The starting design is a helical minibinder of 92 residues, set against a YraN family protein from Epulopiscium sp. 'N.t. morphotype B'. All structures here are predicted, and every statement about binding is computed from them, not measured.

Target: MNYMRKLNSREIGAKYELLVKNYLLDKQYEIIETNFRTKNGEIDIIAKAGEYLVFAEVKYRSKNQYGTPKEAVTLQKQRRIISTAKQYLFATQLDAFCRFDVIEVFGNEHINHIVNAFEEA

Starting binder: NKKERGFNLASFLRYLAIIKKVAVEGDEGMDLEKIAKKYNLSEKQLNMLKEVLNMSKKEKEKLAKVILRYVFGESDDEEDREIIAFLKSLML

A model of the two together, with the target as the first chain:
């Protein structure tokens, strides 16, 4: 009981990661890897969608975060995701078009999937 | 405003891995024509591999380090950016 909030946060995170995974599978995405990590960053989901290799960042949003307009993925976080993707591509030598998505998950389990949310400059 | 087919990051990273392999492991016995066929490299891309093979040991080491700095997101300088931009131009 005493650590309900901390356990619930981890349990909620795992639940929403599974929710997003199932959402992508229903959309005919092929999940290649989850929680891919390097020293420079991490990628929550790597998936294939048709011709695209998709690197997705998953963001959980609660209703209490509406006080912050435009909580987009920061430029620093975008650079870390891109760097991690470059390392993945360099190591695997996959040949596909790349896409970086953001998937927002809300407390009511609504998903806002932002396709092609950012690109390498 | 219609977008043209843009730069393919995955193809570029694969080509950089091939360049690094040639720079680090290459010698006169390396069959660059076979590599170009296996990876469907353009004539420009193949010609660059031939140039890399003929570089001095110091130049090969510099090129390999530039590639690794680009891939791992480490700081780079203007010379690194110029080299990477040139290599990107070979993807067209």
């Amino acid at each position: 009981m005493n650590y309900m909030r901390k356990l619930n946060s981890r349990e909620i995170g795992a639940k929403y990661e599974l929710l997003v995974k199932n959402y992508l599978l229903d959309k005919q995405y092929e999940i290649i890897e989850t929680n891919f990590r390097t020293k420079n960053g991490e990628i929550d989901i790597i998936a294939k969608a048709g011709e695209y290799l998709v690197f997705a960042e998953v963001k959980y949003r609660s209703k209490n975060q509406y006080g912050t307009p435009k909580e987009a993925v920061t430029l620093q976080k975008q650079r870390r995701i891109i760097s991690t993707a470059k390392q993945y591509l360099f190591a695997t030598q996959l040949d596909a078009f790349c896409r970086f998505d953001v998937i927002e998950v809300f407390g009511n389990e609504h998903i806002n999937h932002i396709v092609n949310a950012f690109e390498e400059a | 405003n219609k977008k043209e087919r843009g730069f393919n990051l995955a193809s570029f990273l694969r080509y950089l891995a091939i360049i690094k392999k040639v720079a680090v492991e290459g010698d006169e016995g390396m069959d660059l024509e076979k590599i170009a066929k296996k990876y469907n490299l353009s004539e420009k891309q193949l010609n660059m591999l031939k140039e890399v093979l003929n570089m001095s040991k110091k130049e090969k080491e510099k090129l390999a380090k530039v590639i690794l700095r680009y891939v791992f997101g480490e700081s780079d300088d203007e010379e690194d950016r110029e080299i990477i931009a040139f290599l990107k131009s070979l993807m067209l």

The binder rests its first and fourth helices on a target helix bearing K86, Q87, L89 and F90, and on the loop after it. From helix 1, L9, A10, L13 and A17 make nonpolar contacts, while S11 and R14 engage target D95. From helix 4, I67, L68 and V71 gather around target F90, and Y70 reaches target K86 and E120. Each mutant carries several swaps in the binder and is compared with the template, the best design up to that point.

The first mutant is F7E/K20H/F72N. Binder F7 grazes target E120, K20 grazes target F90, and F72 lies against target Q87 with a backbone hydrogen bond to N40. Predicted binding is stronger, and this becomes the template. N72 keeps the backbone bond, adds another to target S83 and hydrogen-bonds to Q87. H20 settles against target F90, and E7 makes no lasting contact. Elsewhere, binder L16 meets F90 and Y39 bonds to target Q93, though Y70 loses its hydrogen bonds. An amide plausibly suits the polar surroundings of position 72, but the swaps share the credit.

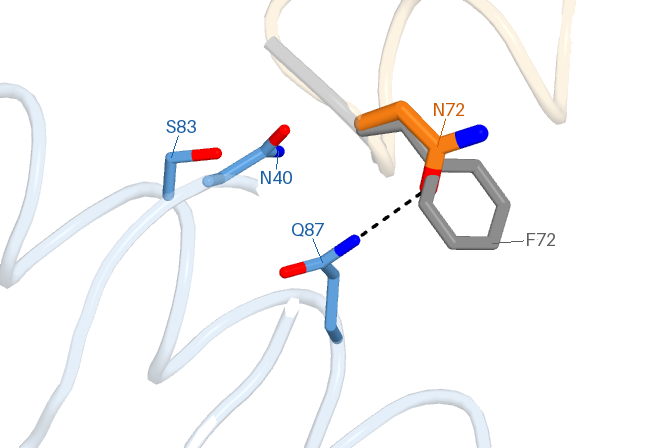
F72N beside target N40, S83 and Q87, with the old side chain gray, the new one orange and target residues blue. Dashes in these pictures mark polar contacts in a single prediction; only those that persist from model to model count as bonds in the text.

In R5W/L16Y/Y39N, binder R5 has no stable contact to give up, L16 touches target F90, and Y39 bonds to target Q93. The combination is predicted to diminish binding. W5 finds no partner, Y16 stays on F90, and N39 loses Q93, probably because it is too short. That lost bond may contribute, as may crowding by the larger Y16.

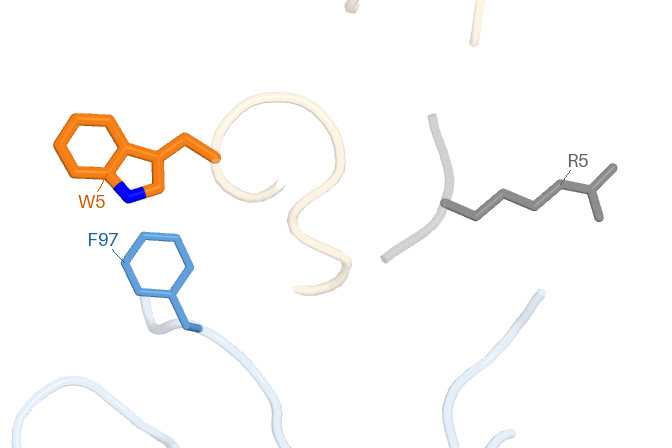
R5W near target F97, with the old binder laid onto the new pose.

L13W/Y70F alters binder L13, which nestles among target K86, L89 and F90, and Y70, now only brushing target K86 and E120. Predicted binding is far weaker, and no reliable pose emerges. With no contacts to read, we can only suspect that tryptophan is too bulky for position 13. Removing the tyrosine hydroxyl could also matter.

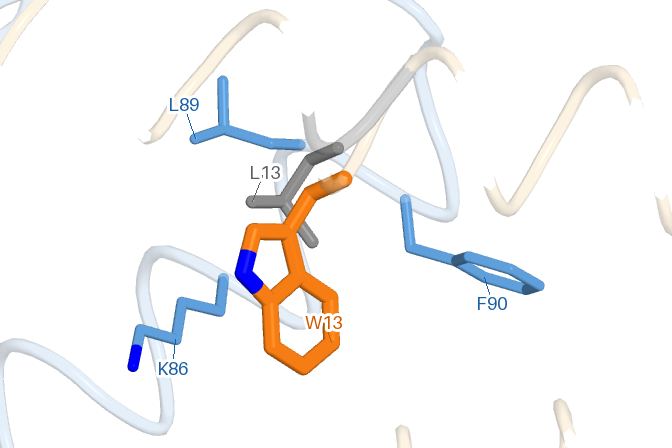
L13W with target K86, L89 and F90.

L13V/A85S changes the same leucine, along with binder A85 in helix 5, which is off the interface. This pair is predicted to boost binding and is carried forward as the template. V13 keeps the leucine's partners, and S85 stays clear of the target. Binder Y70 regains its bond to target E120 and V71 reaches target K86, while L16 leaves F90. A smaller side chain may let the helices seat more closely, although an indirect effect of S85 remains possible.

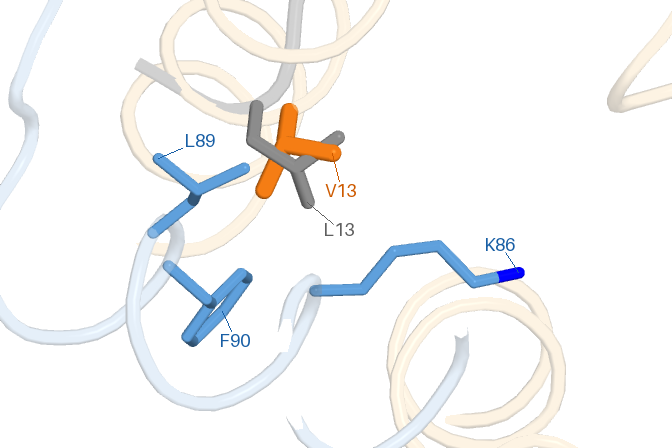
L13V with target K86, L89 and F90.

Next comes L9V/R14Y/E74W. Binder L9 lies against target K86, L89 and F100. R14 runs along target Q93 and forms a salt bridge with D95, and E74, in a loop, skims target N40. Predicted binding is much weaker. V9 touches K86 and E120 but misses L89 and F100, Y14 keeps its neighbors without the salt bridge, and W74 still only skims N40. Lost nonpolar contact and lost charge pairing are both plausible causes.

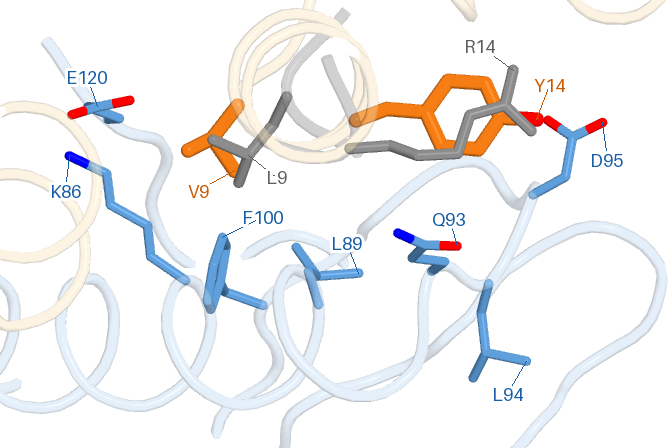
L9V and R14Y with target K86, L89, Q93, D95 and F100.

K2M/A17P/H20V replaces binder K2, which has no regular partner, and A17 and H20, both on target F90. It is predicted to diminish binding sharply. M2 gains nothing, P17 touches F90 and Q93, and V20 loses contact. Binder A10 and S11 also let go of target D95. Proline cannot donate a backbone hydrogen bond, so it may distort helix 1.

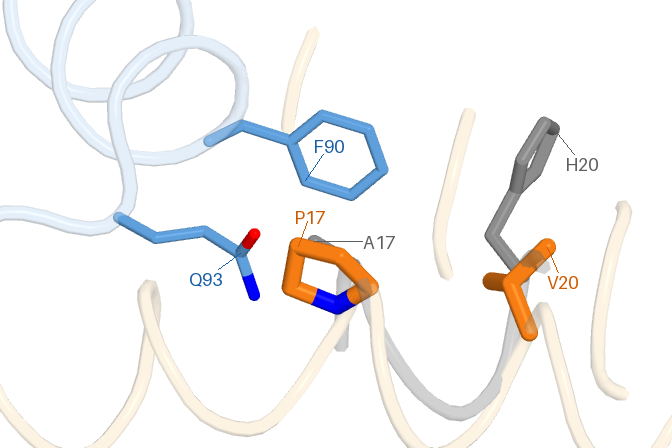
A17P and H20V with target F90 and Q93.

A17R/L68I changes two binder residues that flank target F90. Predicted binding is about the same, so the template stays. Both new side chains keep that contact, and R17 also reaches target Q93. Binder K88 gains a salt bridge to target E120, while Y39 loses Q93. These positions seem to allow some variety, unless gains and losses simply cancel.

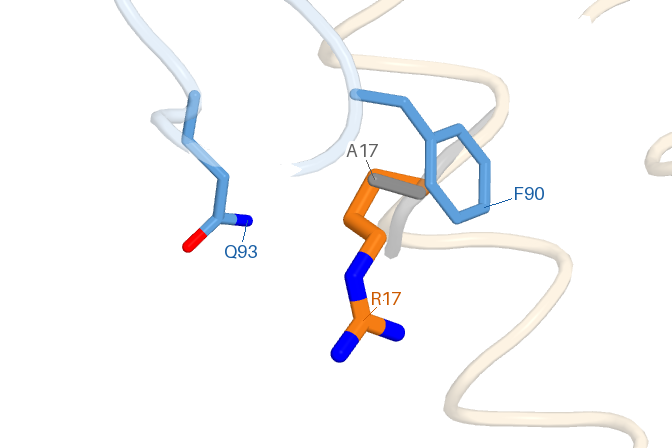
A17R with target F90 and Q93.

In E7L/Y70W/V71D, binder E7 starts without a partner, Y70 leans on target K86 and bonds to it and E120, and V71 sits among target K86, Q87 and F90. Predicted binding is far weaker. L7 grazes target F97 and W70 preserves the tyrosine's interactions, but D71 trades the valine's contacts for a backbone bond to target S83. Binder R14 also loses its salt bridge. The likeliest problem is a carboxylate in a spot that shelters nonpolar surface.

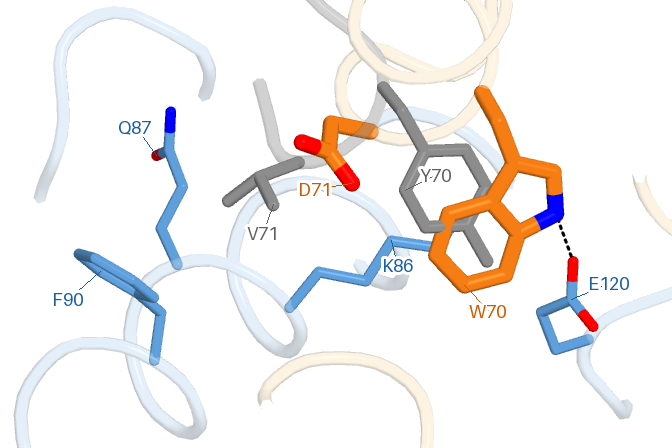
Y70W and V71D with target K86, Q87, F90 and E120.

K3Y/V71I revisits that valine and changes binder K3, which makes no steady contact. Predicted binding is essentially unchanged, and the template is kept. I71 meets the same target residues, K86, Q87 and F90, while Y3 just brushes target E119. Isoleucine is branched and nonpolar like valine, and its extra carbon apparently fits without helping.

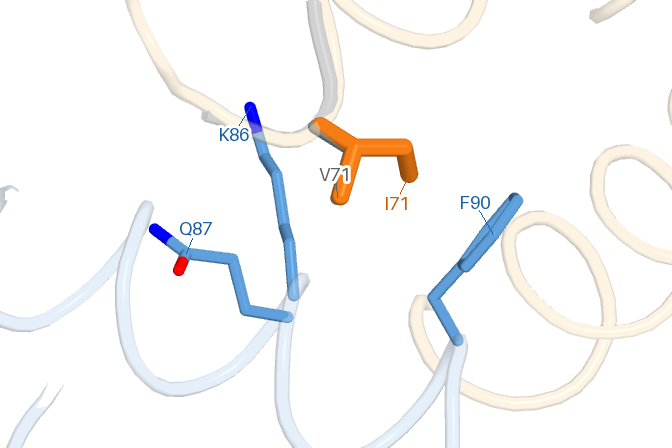
V71I with target K86, Q87 and F90.

L9D/N72T takes binder L9 from its place against target K86, L89 and F100, and replaces N72, whose contacts with target N40, S83 and Q87 are faint in this template. The pair is predicted to diminish binding greatly. T72 touches Q87 and makes a backbone bond to S83. D9, however, loses the leucine's contacts and sits near the like-charged target E120, which binder Y70 releases. Repulsion probably compounds the loss of nonpolar contact.

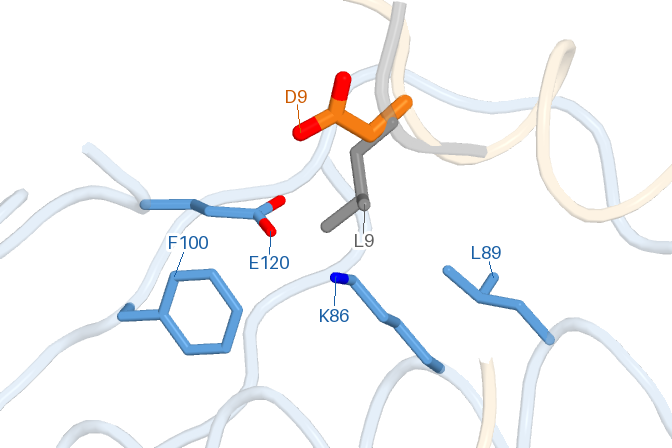
L9D with target K86, L89, F100 and E120.

R14H/I67Q changes the binder arginine that lies along target Q93 and pairs with D95, plus an isoleucine on target F90. Predicted binding is weaker. H14 retains only Q93, and Q67 drops out of contact. Histidine is shorter and mostly uncharged, and glutamine is a poorer match for a phenyl ring, so either could be responsible.

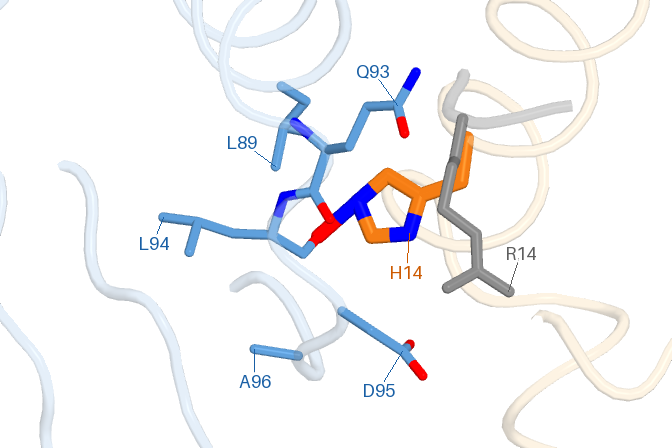
R14H with target L89, Q93, L94, D95 and A96.

G6F/R14Y again replaces the salt-bridging arginine, this time with binder G6, which has no lasting target contact. These swaps are predicted to diminish binding. F6 finds no partner. Y14 lies against target Q93 and D95 without a charge to offer, and binder Y39 loses its bond. Since F6 stays off the target, the missing salt bridge is the simplest explanation.

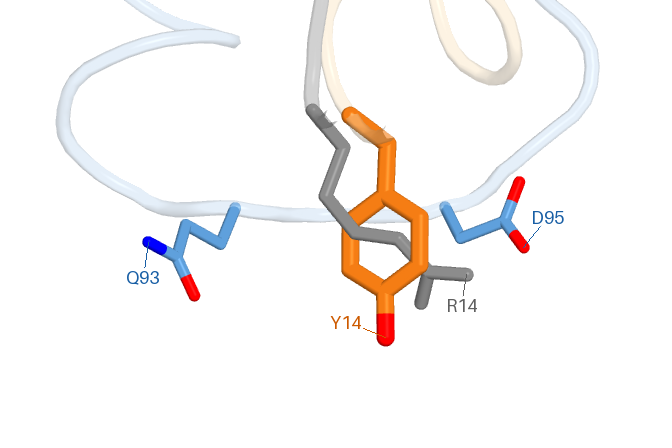
R14Y with target Q93 and D95.

K2R/R14Y/E74Y combines that swap with changes to the unpartnered binder K2 and to E74, at the fringe of target N40. Predicted binding is much weaker. R2 brushes target E119 and Y74 hydrogen-bonds to N40, but the D95 salt bridge and binder Y39's bond are again missing. Peripheral gains apparently do not compensate, though the contacts do not explain why this drop is steeper.

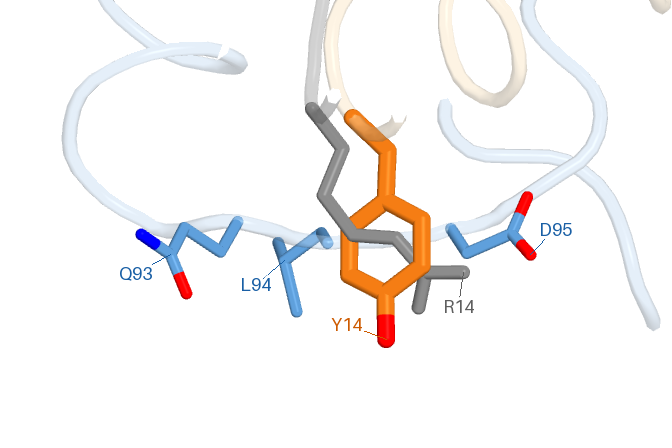
R14Y with target Q93, L94 and D95.

L9K/L68I alters the binder leucine on target K86, L89 and F100 and the one on target F90. It is predicted to diminish binding severely. I68 holds F90, whereas K9 merely grazes target E120, and binder Y70 loses its bond there. L68I was tolerated alongside A17R, so the loss of nonpolar contact at position 9 is the likely cause.

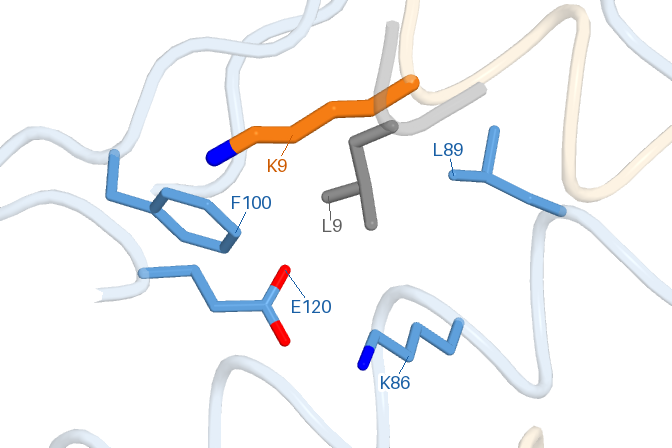
L9K with target K86, L89, F100 and E120.

L9N/V71H/N72M changes binder L9 and V71, which both touch target K86 and reach L89 and F90 respectively, along with the loosely engaged N72. Predicted binding is far weaker, and the model cannot place the binder with confidence. Putting polar groups at both nonpolar sites is a reasonable suspect, but there are no contacts to check.

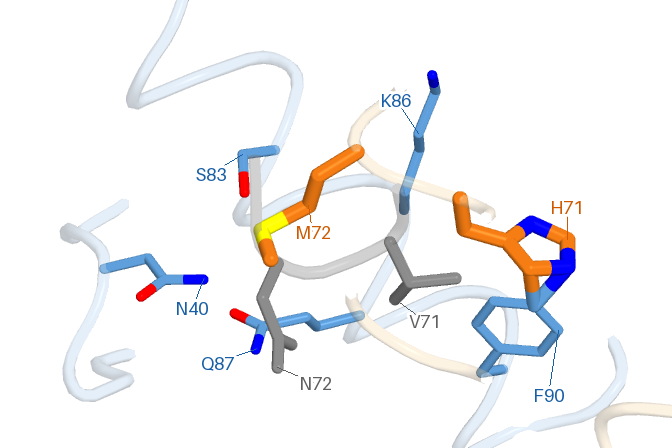
V71H and N72M with target N40, S83, K86, Q87 and F90.

L9K/A10Y replaces the same leucine and its binder neighbor A10, which fits against target L89, D95 and A96. Predicted binding is much weaker. K9 forms a salt bridge with target E119 and bonds to the backbone of E120. Y10 reaches target K86, L89, C98 and F100 and also bonds to E120, while binder Y70 loses that bond and its seat against K86. The new contacts seem to displace the original fit instead of adding to it.

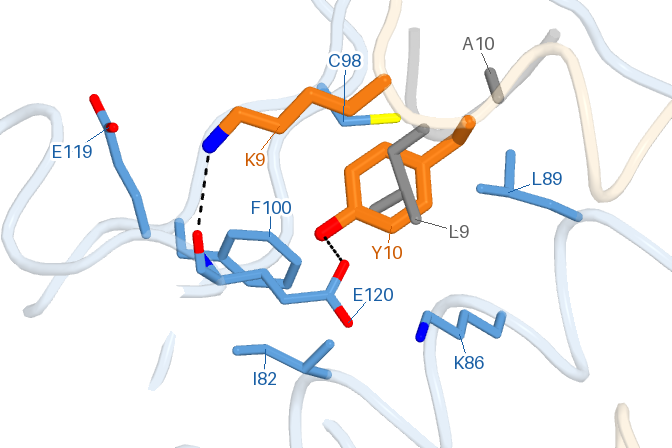
A10Y and L9K with target K86, L89, C98, F100, E119 and E120.

The best design overall is F7E/L13V/K20H/F72N/A85S. Its predicted binding is far stronger than that of the start, and its interface is modelled with confidence.

Final binder: NKKERGENLASFVRYLAIIHKVAVEGDEGMDLEKIAKKYNLSEKQLNMLKEVLNMSKKEKEKLAKVILRYVNGESDDEEDREIISFLKSLML

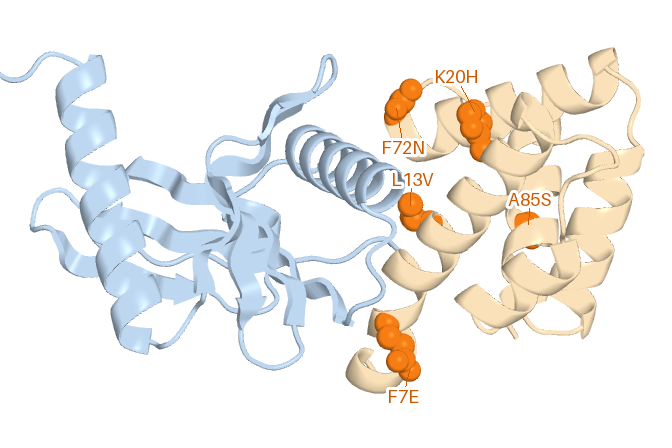
The final complex, with the target pale blue, the binder pale orange and side chains that differ from the start as orange spheres.

The predictions favor a binder that covers target L89, F90 and F100 and the stem of K86 with nonpolar side chains of modest size, and places polar partners around them. That means leucine at binder position 9, alanine at 10, valine at 13, and valine or isoleucine at 71, with 17, 20, 67 and 68 surrounding target F90. At the rim, they favor binder R14 and S11 facing target D95, and a hydrogen-bonding aromatic at 70 between target K86 and E120.

They disfavor shorter, polar or charged residues at binder position 9, polar ones at 67 and 71, bulky rings at 10 and 13, proline within helix 1, and losing the arginine at 14. Because the swaps always came in groups, these preferences are inferences, best supported at positions 9 and 14, where every mutant that changed the residue has weaker predicted binding.